Interviewer: The target is an HxlR family transcriptional regulator from Actinomycetes: MSNFDVFLSDCPARTTLGLIGNTWVAVVLVALGEQPRRYTALQARIGGISKKMLTQTLRDLERHGLVARPADHRYHLTELGRSLLDPIGALVRWAEEHTDELLDAQSVAR

The starting antibody Fv, numbered sequentially along each chain, is: VH: EVQLVQSGGGLVKPGGSLRLSCAASGIYFSKSAMSWVRQAPGKGLEWVSVIDSDGNTEYADSVKGRFTISRDNSKNTLYLQMNSLRAEDTAVYYCARLKPPILPQRIFGYWGQGTLVTVSS VL: DIQMTQSPSSLSASVGDRVTITCRASQSVDGALNWYQQKPGKAPKLLIYAVYLLQSGVPSRFSGSGSETEFTLTISSLHPDDFATYYCQQGNPSSPITFGQGTKVEIK

Here is the predicted structure of the unmutated complex.
């Protein structure tokens, strides 16, 4: 908390931008865009994601109404979640072209 | 600009050998998975071989033991050594760069112009 | 190994038509389904990957859908530039890479 600490209400646009800043959000959205998946199938499809991180990411996506889990236990994109795939696809294309540079930057920043 | 410039094709007799080359520019070659895909005249696409950034290789059953994929990261060049060539190896050979995947899968993102290999008496 | 079968093998259509090409896998490809366009004498060009993601520079009239073993490439309104052969391809890392046999889209 800072000297200008104010109780802020939710800002929907700021919340959406915060989601995009989470790398695993894009990965989960793309995997669910391919097909609905049970939790274990989703973890296997993504690879390299911890259960803690996947659970956290799915909770965040469900909280924002982007992902749902109906009675068949498969996570799927809601209509709102599907609408996010276009801007996410642009980010995914960029990331796929620059993955090594991104990882190098993370290592240097330590 | 990504460019995959191929060379080394031509006419060869059955039982002969040929080496194809693919010079890459505009990509992070040492971190790229690379592949060869061929297309016989009038036919569809057939995967031949892949090499990942660590040098691990995989081959289609039709070429195992006869073809060797290799790479030279200092020259940004992919190679296909083809030995014991047969008439059914006649095809246009494409080199391709796999997209670096955000999800595990193999996607042919960029393709070379193709090089014709003709195996004929 | 995963066999990929496209239908139809060829079709004739007019500019402006909606065109649908299907691709069936012999077993689940786990979302690793890609589509390519090839014109005579040219290298293939990636159109769609991960079932539905458009590659950079691909017009929005192209779309992909499907799941598990059945997939569809749709061209919502055919353009003169779209007369070509289309291939599906599965890229599941657990299997050898395989392509469908191709679908030729011809002018009516």
């Amino acid at each position: 908390m800072s000297n200008f600490d104010v109780f802020l209400s939710d800002c929907p646009a700021r919340t959406t931008l915060g989601l995009i800043g989470n790398t695993w959000v894009a990965v989960v959205l793309v995997a669910l865009g391919e097909q609905p998946r049970r939790y274990t199938a989703l973890q296997a499809r993504i690879g390299g994601i911890s259960k803690k991180m996947l659970t956290q990411t799915l909770r965040d996506l469900e909280r924002h109404g982007l992902v749902a889990r109906p009675a068949d236990h498969r996570y799927h994109l809601t209509e709102l979640g599907r609408s996010l795939l276009d801007p996410i696809g642009a980010l995914v294309r960029w990331a796929e072209e620059h993955t090594d540079e991104l990882l190098d930057a993370q290592s240097v920043a330590r | 600009e990504v460019q995959l410039v191929q060379s080394g094709g031509g006419l060869v007799k059955p039982g002969g050998s040929l080496r194809l080359s693919c010079a890459a520019s505009g990509i992070y070659f040492s971190k790229s998975a690379m592949s060869w895909v061929r297309q016989a005249p009038g036919k569809g696409l057939e995967w031949v071989s892949v090499i990942d950034s660590d040098g691990n290789t995989e081959y289609a059953d039709s070429v195992k033991g006869r073809f060797t994929i290799s790479r030279d990261n200092s020259k940004n060049t992919l190679y296909l050594q083809m030995n014991s060539l047969r008439a059914e190896d006649t095809a246009v050979y494409y080199c391709a760069r796999l997209k670096p995947p955000i999800l595990p899968q193999r996607i042919f993102g960029y393709w070379g112009q193709g090089t014709l290999v003709t195996v004929s008496s | 190994d995963i066999q990929m079968t496209q239908s139809p093998s060829s079709l004739s259509a007019s500019v402006g038509d909606r065109v649908t090409i299907t691709c069936r896998a012999s077993q689940s490809v786990d979302g690793a389904l890609n589509w390519y366009q090839q014109k005579p004498g040219k290298a293939p060009k990636l159109l769609i990957y991960a079932v539905y993601l458009l590659q950079s520079g691909v017009p929005s009239r192209f779309s992909g859908s499907g799941s598990e073993t059945e997939f569809t490439l749709t061209i919502s309104s055919l353009h003169p530039d779209d007369f070509a052969t289309y291939y599906c391809q599965q890229g599941n890392p657990s299997s050898p890479i395989t392509f469908g046999q191709g679908t030729k889209v011809e002018i009516k």

Designer: Every structure and binding outcome here is a computed prediction, not a measurement.

Interviewer: How does heavy K31H + L103W with light D30W rank against the starting design?

Designer: The starting design is predicted to bind far more strongly. Heavy L103, in CDR-H3, sits against target V30, A31, R45 and I46, light D30 forms a salt bridge with target R37, and heavy K31 has no stable contact. The variant has no reliable pose, perhaps because of added bulk or lost charge.

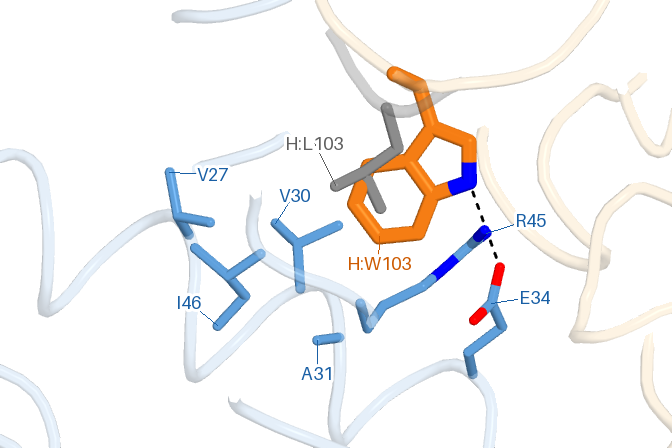
Heavy L103W near target V30, A31, R45 and I46, with the old side chain gray, the new one orange and target residues blue. Each close-up shows one of several predicted models, with close polar atoms joined by dashes; the discussion ignores those that don't recur across predictions.

Interviewer: Is binding gained or reduced with light Y49F + V51F?

Designer: Sharply reduced, in the prediction. Phenylalanine removes the hydroxyl with which framework Y49 hydrogen-bonds to target E96, and adds bulk where V51 meets target E34. With no dependable pose, I cannot say which matters.

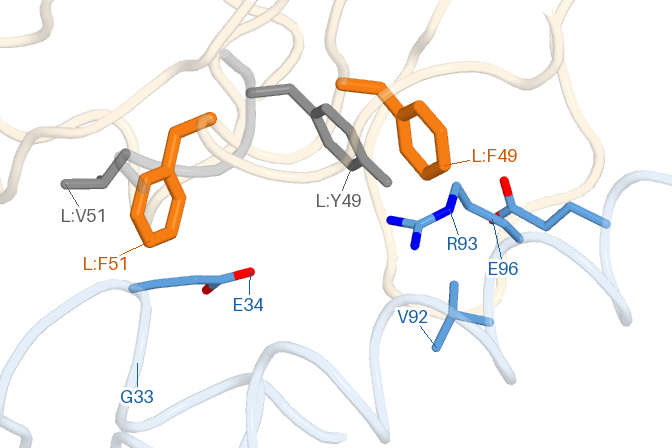
Light Y49F + V51F near target E34 and E96.

Interviewer: Would heavy L103W + P104Y with light G31Y hurt the grip?

Designer: Yes, it is expected to weaken it greatly. Heavy P104's backbone hydrogen-bonds to target R45, while light G31 grazes target E34, Q35, R37 and R45. The new rings may crowd this area, though their placement is uncertain.

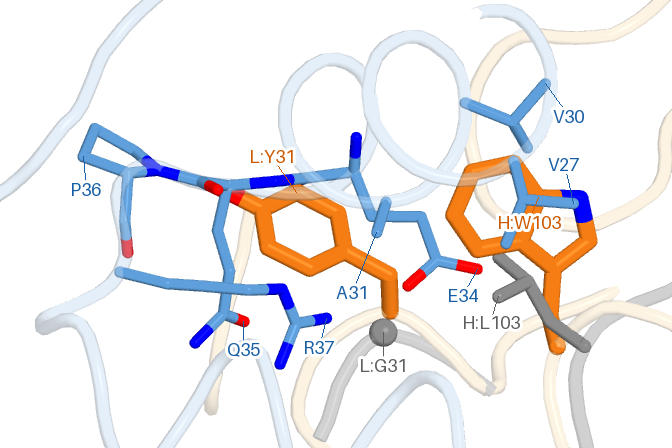
Heavy L103W and light G31Y, overlaid on the earlier pose, near target V30, A31, E34 and R37.

Interviewer: What does heavy L103W with light G31D do?

Designer: It severely impairs predicted binding, leaving no trustworthy pose. Tryptophan again replaces the well-seated leucine, and aspartate brings a negative charge near target E34, though also near arginines. Either edit could be responsible.

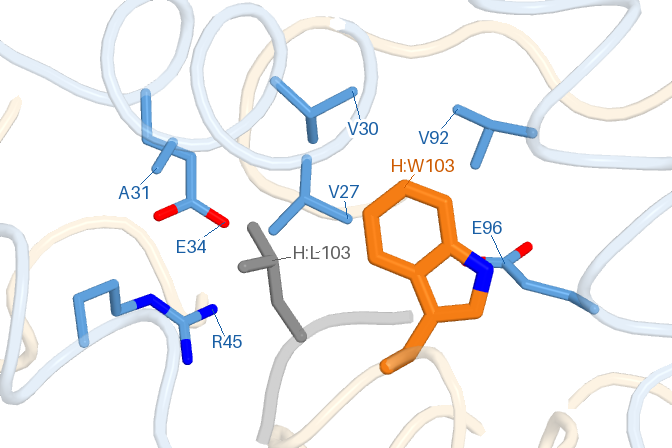
Heavy L103W, overlaid on the earlier pose, near target V30, A31 and R45.

Interviewer: Which binds more strongly, heavy Y28F with light Q55E, or the working design?

Designer: They look about equivalent in the models, so the starting design stays. In CDR-H1, F28 keeps tyrosine's contact with target D100 and, along with heavy K31, reaches target L103. Light E55, like the glutamine, only brushes target R93.

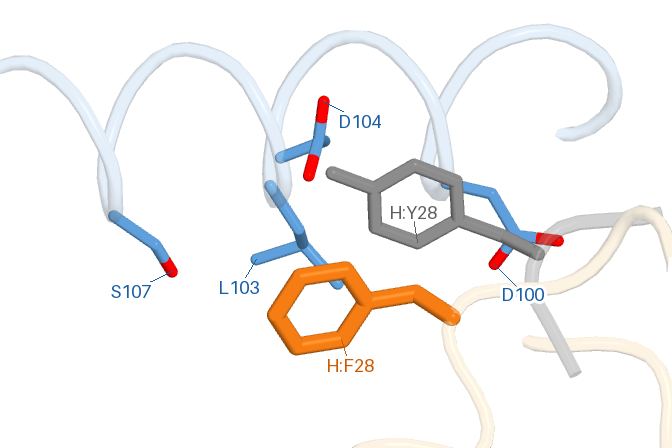
Heavy Y28F near target D100, L103 and D104.

Interviewer: Does light G31Y + Y52S gain or lose binding?

Designer: The prediction is a large loss, with no credible pose. Y52, in CDR-L2, lies against target G33, E34 and L85 and hydrogen-bonds to the backbone of target V30. Serine is probably too small to cover that surface, but G31Y may also contribute.

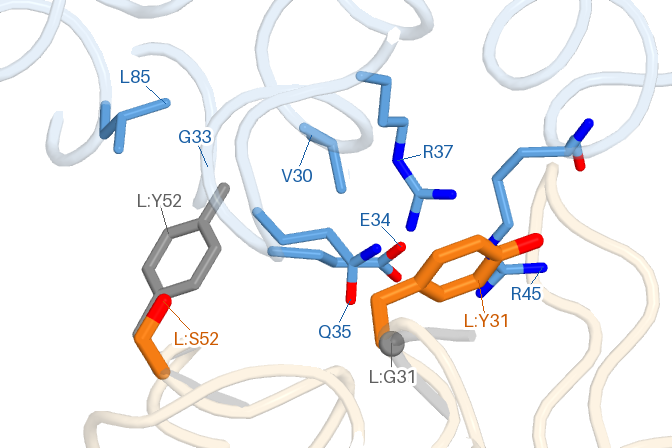
Light G31Y + Y52S, overlaid on the earlier pose, near target V30, G33, E34 and L85.

Interviewer: Would heavy L103P + Q105H with light A50M weaken the hold?

Designer: Yes, the modelled hold is much weaker. Proline shortens the hydrophobic side chain at heavy 103 and constrains the loop. Heavy Q105 skims target E34 and R45, and light A50 touches that same glutamate. Their replacements cannot be placed confidently.

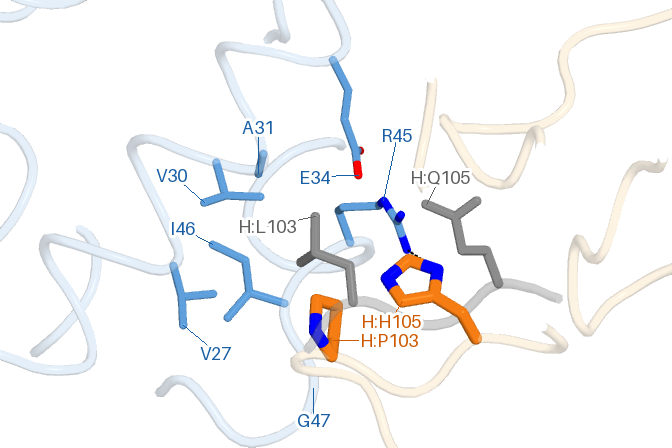
Heavy L103P + Q105H near target V30, E34, R45 and I46.

Interviewer: Explain the effect of heavy P101D with light G31N.

Designer: Computed binding drops steeply, and the pose becomes unreliable. Neither original residue makes much contact, so lost contacts don't explain it. Proline and glycine may shape their loops, and aspartate could be repelled by target E96.

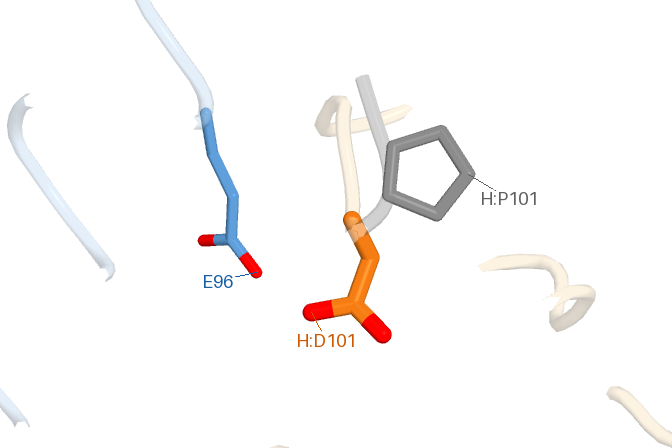
Heavy P101D, overlaid on the earlier pose, near target E96.

Interviewer: Rank light G31N + Y49R + S56G against the working design.

Designer: The working design is predicted to be far stronger. Y49 rests on target E96, and S56 scarcely reaches target R93. Arginine might seem a good partner for that glutamate, but no convincing pose emerges, and light G31 is again replaced.

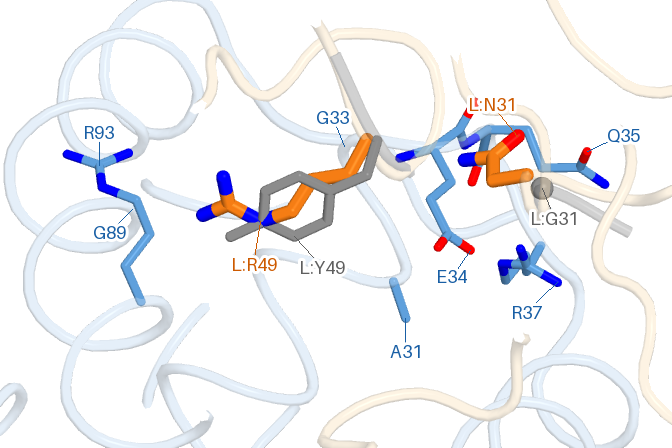
Light G31N + Y49R, overlaid on the earlier pose, near target E34, R37 and R93.

Interviewer: Is binding raised or lowered by light G31S + L54F?

Designer: Greatly lowered, the models suggest, with no settled pose. L54 hydrogen-bonds to target R93 through its backbone, which phenylalanine could also do. Every replacement of light G31 so far accompanies a loss, hinting that this loop needs glycine, though none comes alone.

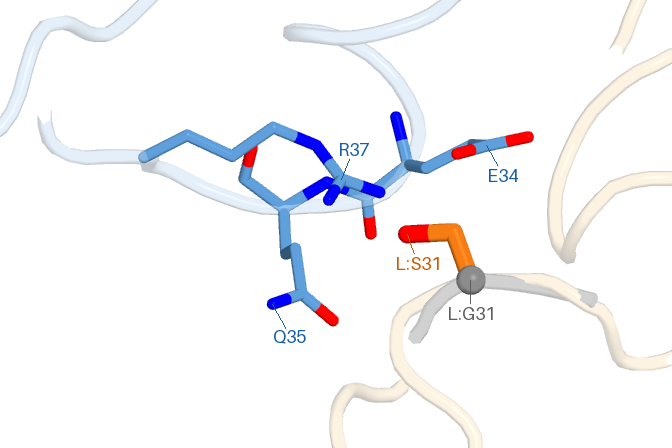
Light G31S, overlaid on the earlier pose, near target E34, Q35 and R37.

Interviewer: Would heavy P101R + L103F harm binding?

Designer: Yes, predicted binding falls heavily. Arginine could complement target E96, which P101 hardly touches, and phenylalanine remains hydrophobic, yet the pose is uncertain. Shape may matter as much as chemistry in this loop.

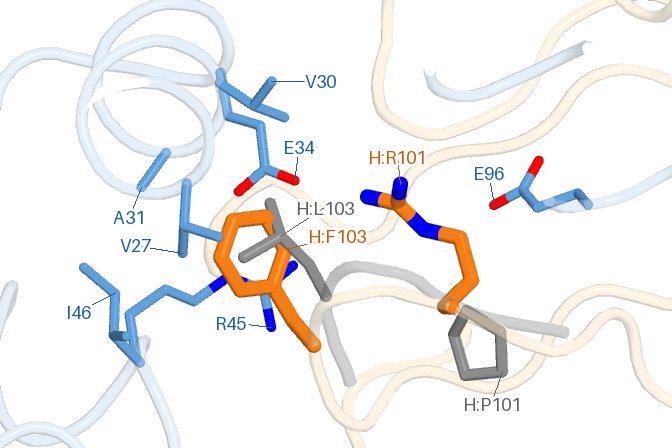
Heavy P101R + L103F near target V30, A31, I46 and E96.

Interviewer: What does heavy P100R with light A50Y do to binding?

Designer: It enhances predicted binding and becomes the working design. Where proline made little contact, heavy R100 lies against target T99 and forms a salt bridge with target D100. Light Y50 keeps alanine's contact with target E34, reaches V30 and hydrogen-bonds to E96. Light L53 also settles against target G89 and V92, although light Y52 loses its hydrogen bond. Both edits plausibly help.

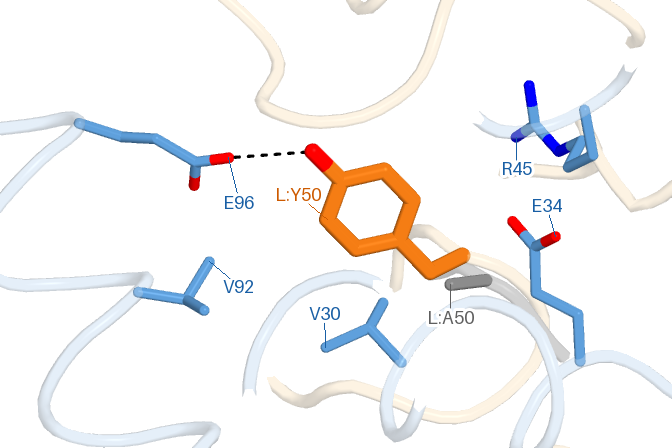
Light A50Y near target V30, E34 and E96.

Interviewer: How does heavy L103Y with light A32D + Y52M compare with that design?

Designer: The working design is expected to bind more strongly, and stays. Heavy Y103 gains hydrogen bonds to target A31 and E34 but leaves V30 and I46. Light D32 gains a salt bridge with target R45, and light M52 still covers target G33 and L85. However, heavy P104 and light D30 lose their backbone hydrogen bonds to the target's arginines, and D30 sits near the like-charged target E34. Those costs seem to outweigh the gains.

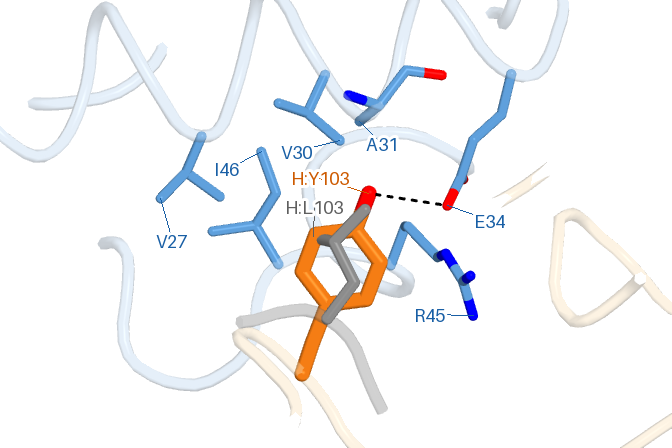
Heavy L103Y near target V27, A31, E34 and R45.

Interviewer: Is binding gained or reduced with heavy R100Q + Q105Y and light V51N?

Designer: Much reduced, by prediction. Neutral Q100 loses the salt bridge with target D100 and the contact with T99, a likely cause. Heavy Y105 stays as peripheral as the glutamine. Light N51 trades packing on target E34 for a hydrogen bond to its backbone, and heavy I102 slips off target V30.

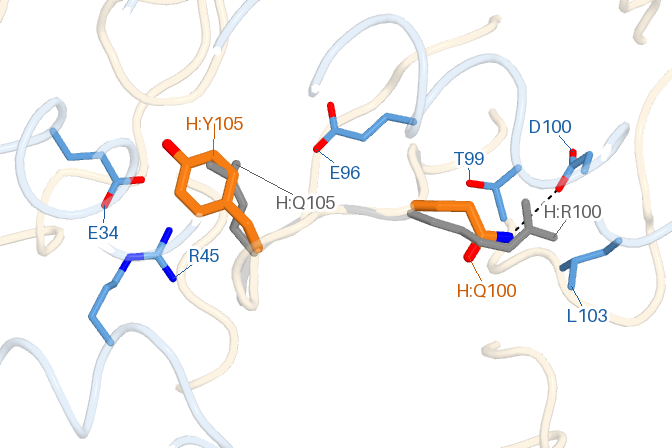
Heavy R100Q + Q105Y near target E34, R45, T99 and D100.

Interviewer: Would heavy K99H with light Y52W loosen the grip?

Designer: No, it is predicted to improve it, and both edits carry forward. Heavy H99 gives up lysine's salt bridge with target E96. But light W52 restores the hydrogen bond to the backbone of target V30 and spreads across V30, G33, E34, L85 and G89. I infer that the broader ring suits a surface whose glycines leave room for it.

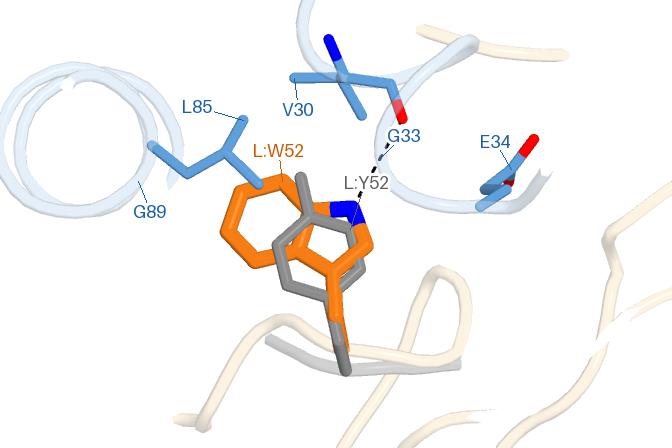
Light Y52W near target V30, G33, E34, L85 and G89.

Interviewer: Explain what heavy Y28H with light Y49V + L54D does.

Designer: It greatly enhances modelled binding and becomes the working design. Heavy H28 keeps tyrosine's contacts with target D100 and L103 and adds a hydrogen bond to D104. Light D54 keeps the backbone hydrogen bond to target R93 and adds a salt bridge. Light V49 loses contact with target E96, so that tyrosine appears dispensable here. Heavy I27, K31 and R100 also gain contacts, and no single edit can claim the credit.

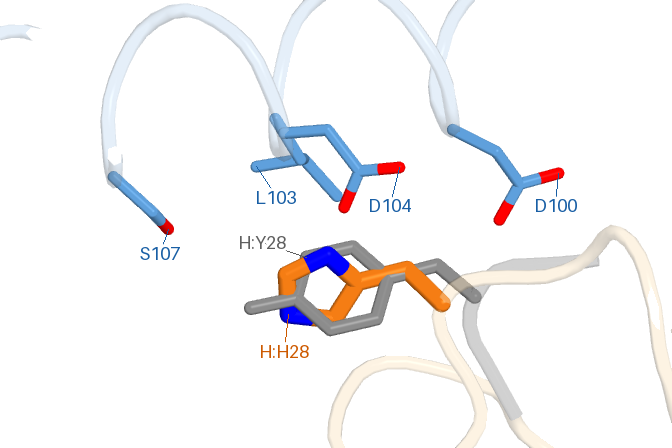
Heavy Y28H near target D100, L103 and D104.

Interviewer: Which design is best overall?

Designer: That one, predicted to bind far better than the start, with a confidently modelled interface. It carries heavy Y28H + K99H + P100R and light Y49V + A50Y + Y52W + L54D: VH: EVQLVQSGGGLVKPGGSLRLSCAASGIHFSKSAMSWVRQAPGKGLEWVSVIDSDGNTEYADSVKGRFTISRDNSKNTLYLQMNSLRAEDTAVYYCARLHRPILPQRIFGYWGQGTLVTVSS VL: DIQMTQSPSSLSASVGDRVTITCRASQSVDGALNWYQQKPGKAPKLLIVYVWLDQSGVPSRFSGSGSETEFTLTISSLHPDDFATYYCQQGNPSSPITFGQGTKVEIK

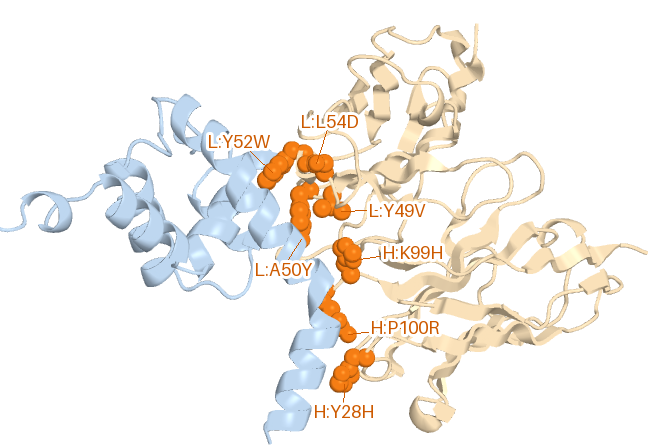
The final complex, with the target pale blue, the binder pale orange and side chains that differ from the start as orange spheres.

Interviewer: What does this target want from a binder?

Designer: The predictions favor aliphatic heavy I102 and L103 against the patch around target V27, V30, A31 and I46, with aromatic light Y50 and W52 over target V30 and E34. Around that core, they favor matched polar partners: heavy R100 for target D100, heavy H28 for target D104, light D30 for target R37 and light D54 for target R93.

They disfavor variants with a ring at heavy 103, a smaller side chain at light 52, or a replacement for light G31, light V51 or heavy P101. Those edits always come with others, so the individual cautions are inferences. Avoid adding a salt bridge at the expense of the backbone hydrogen bonds to target R37 and R45.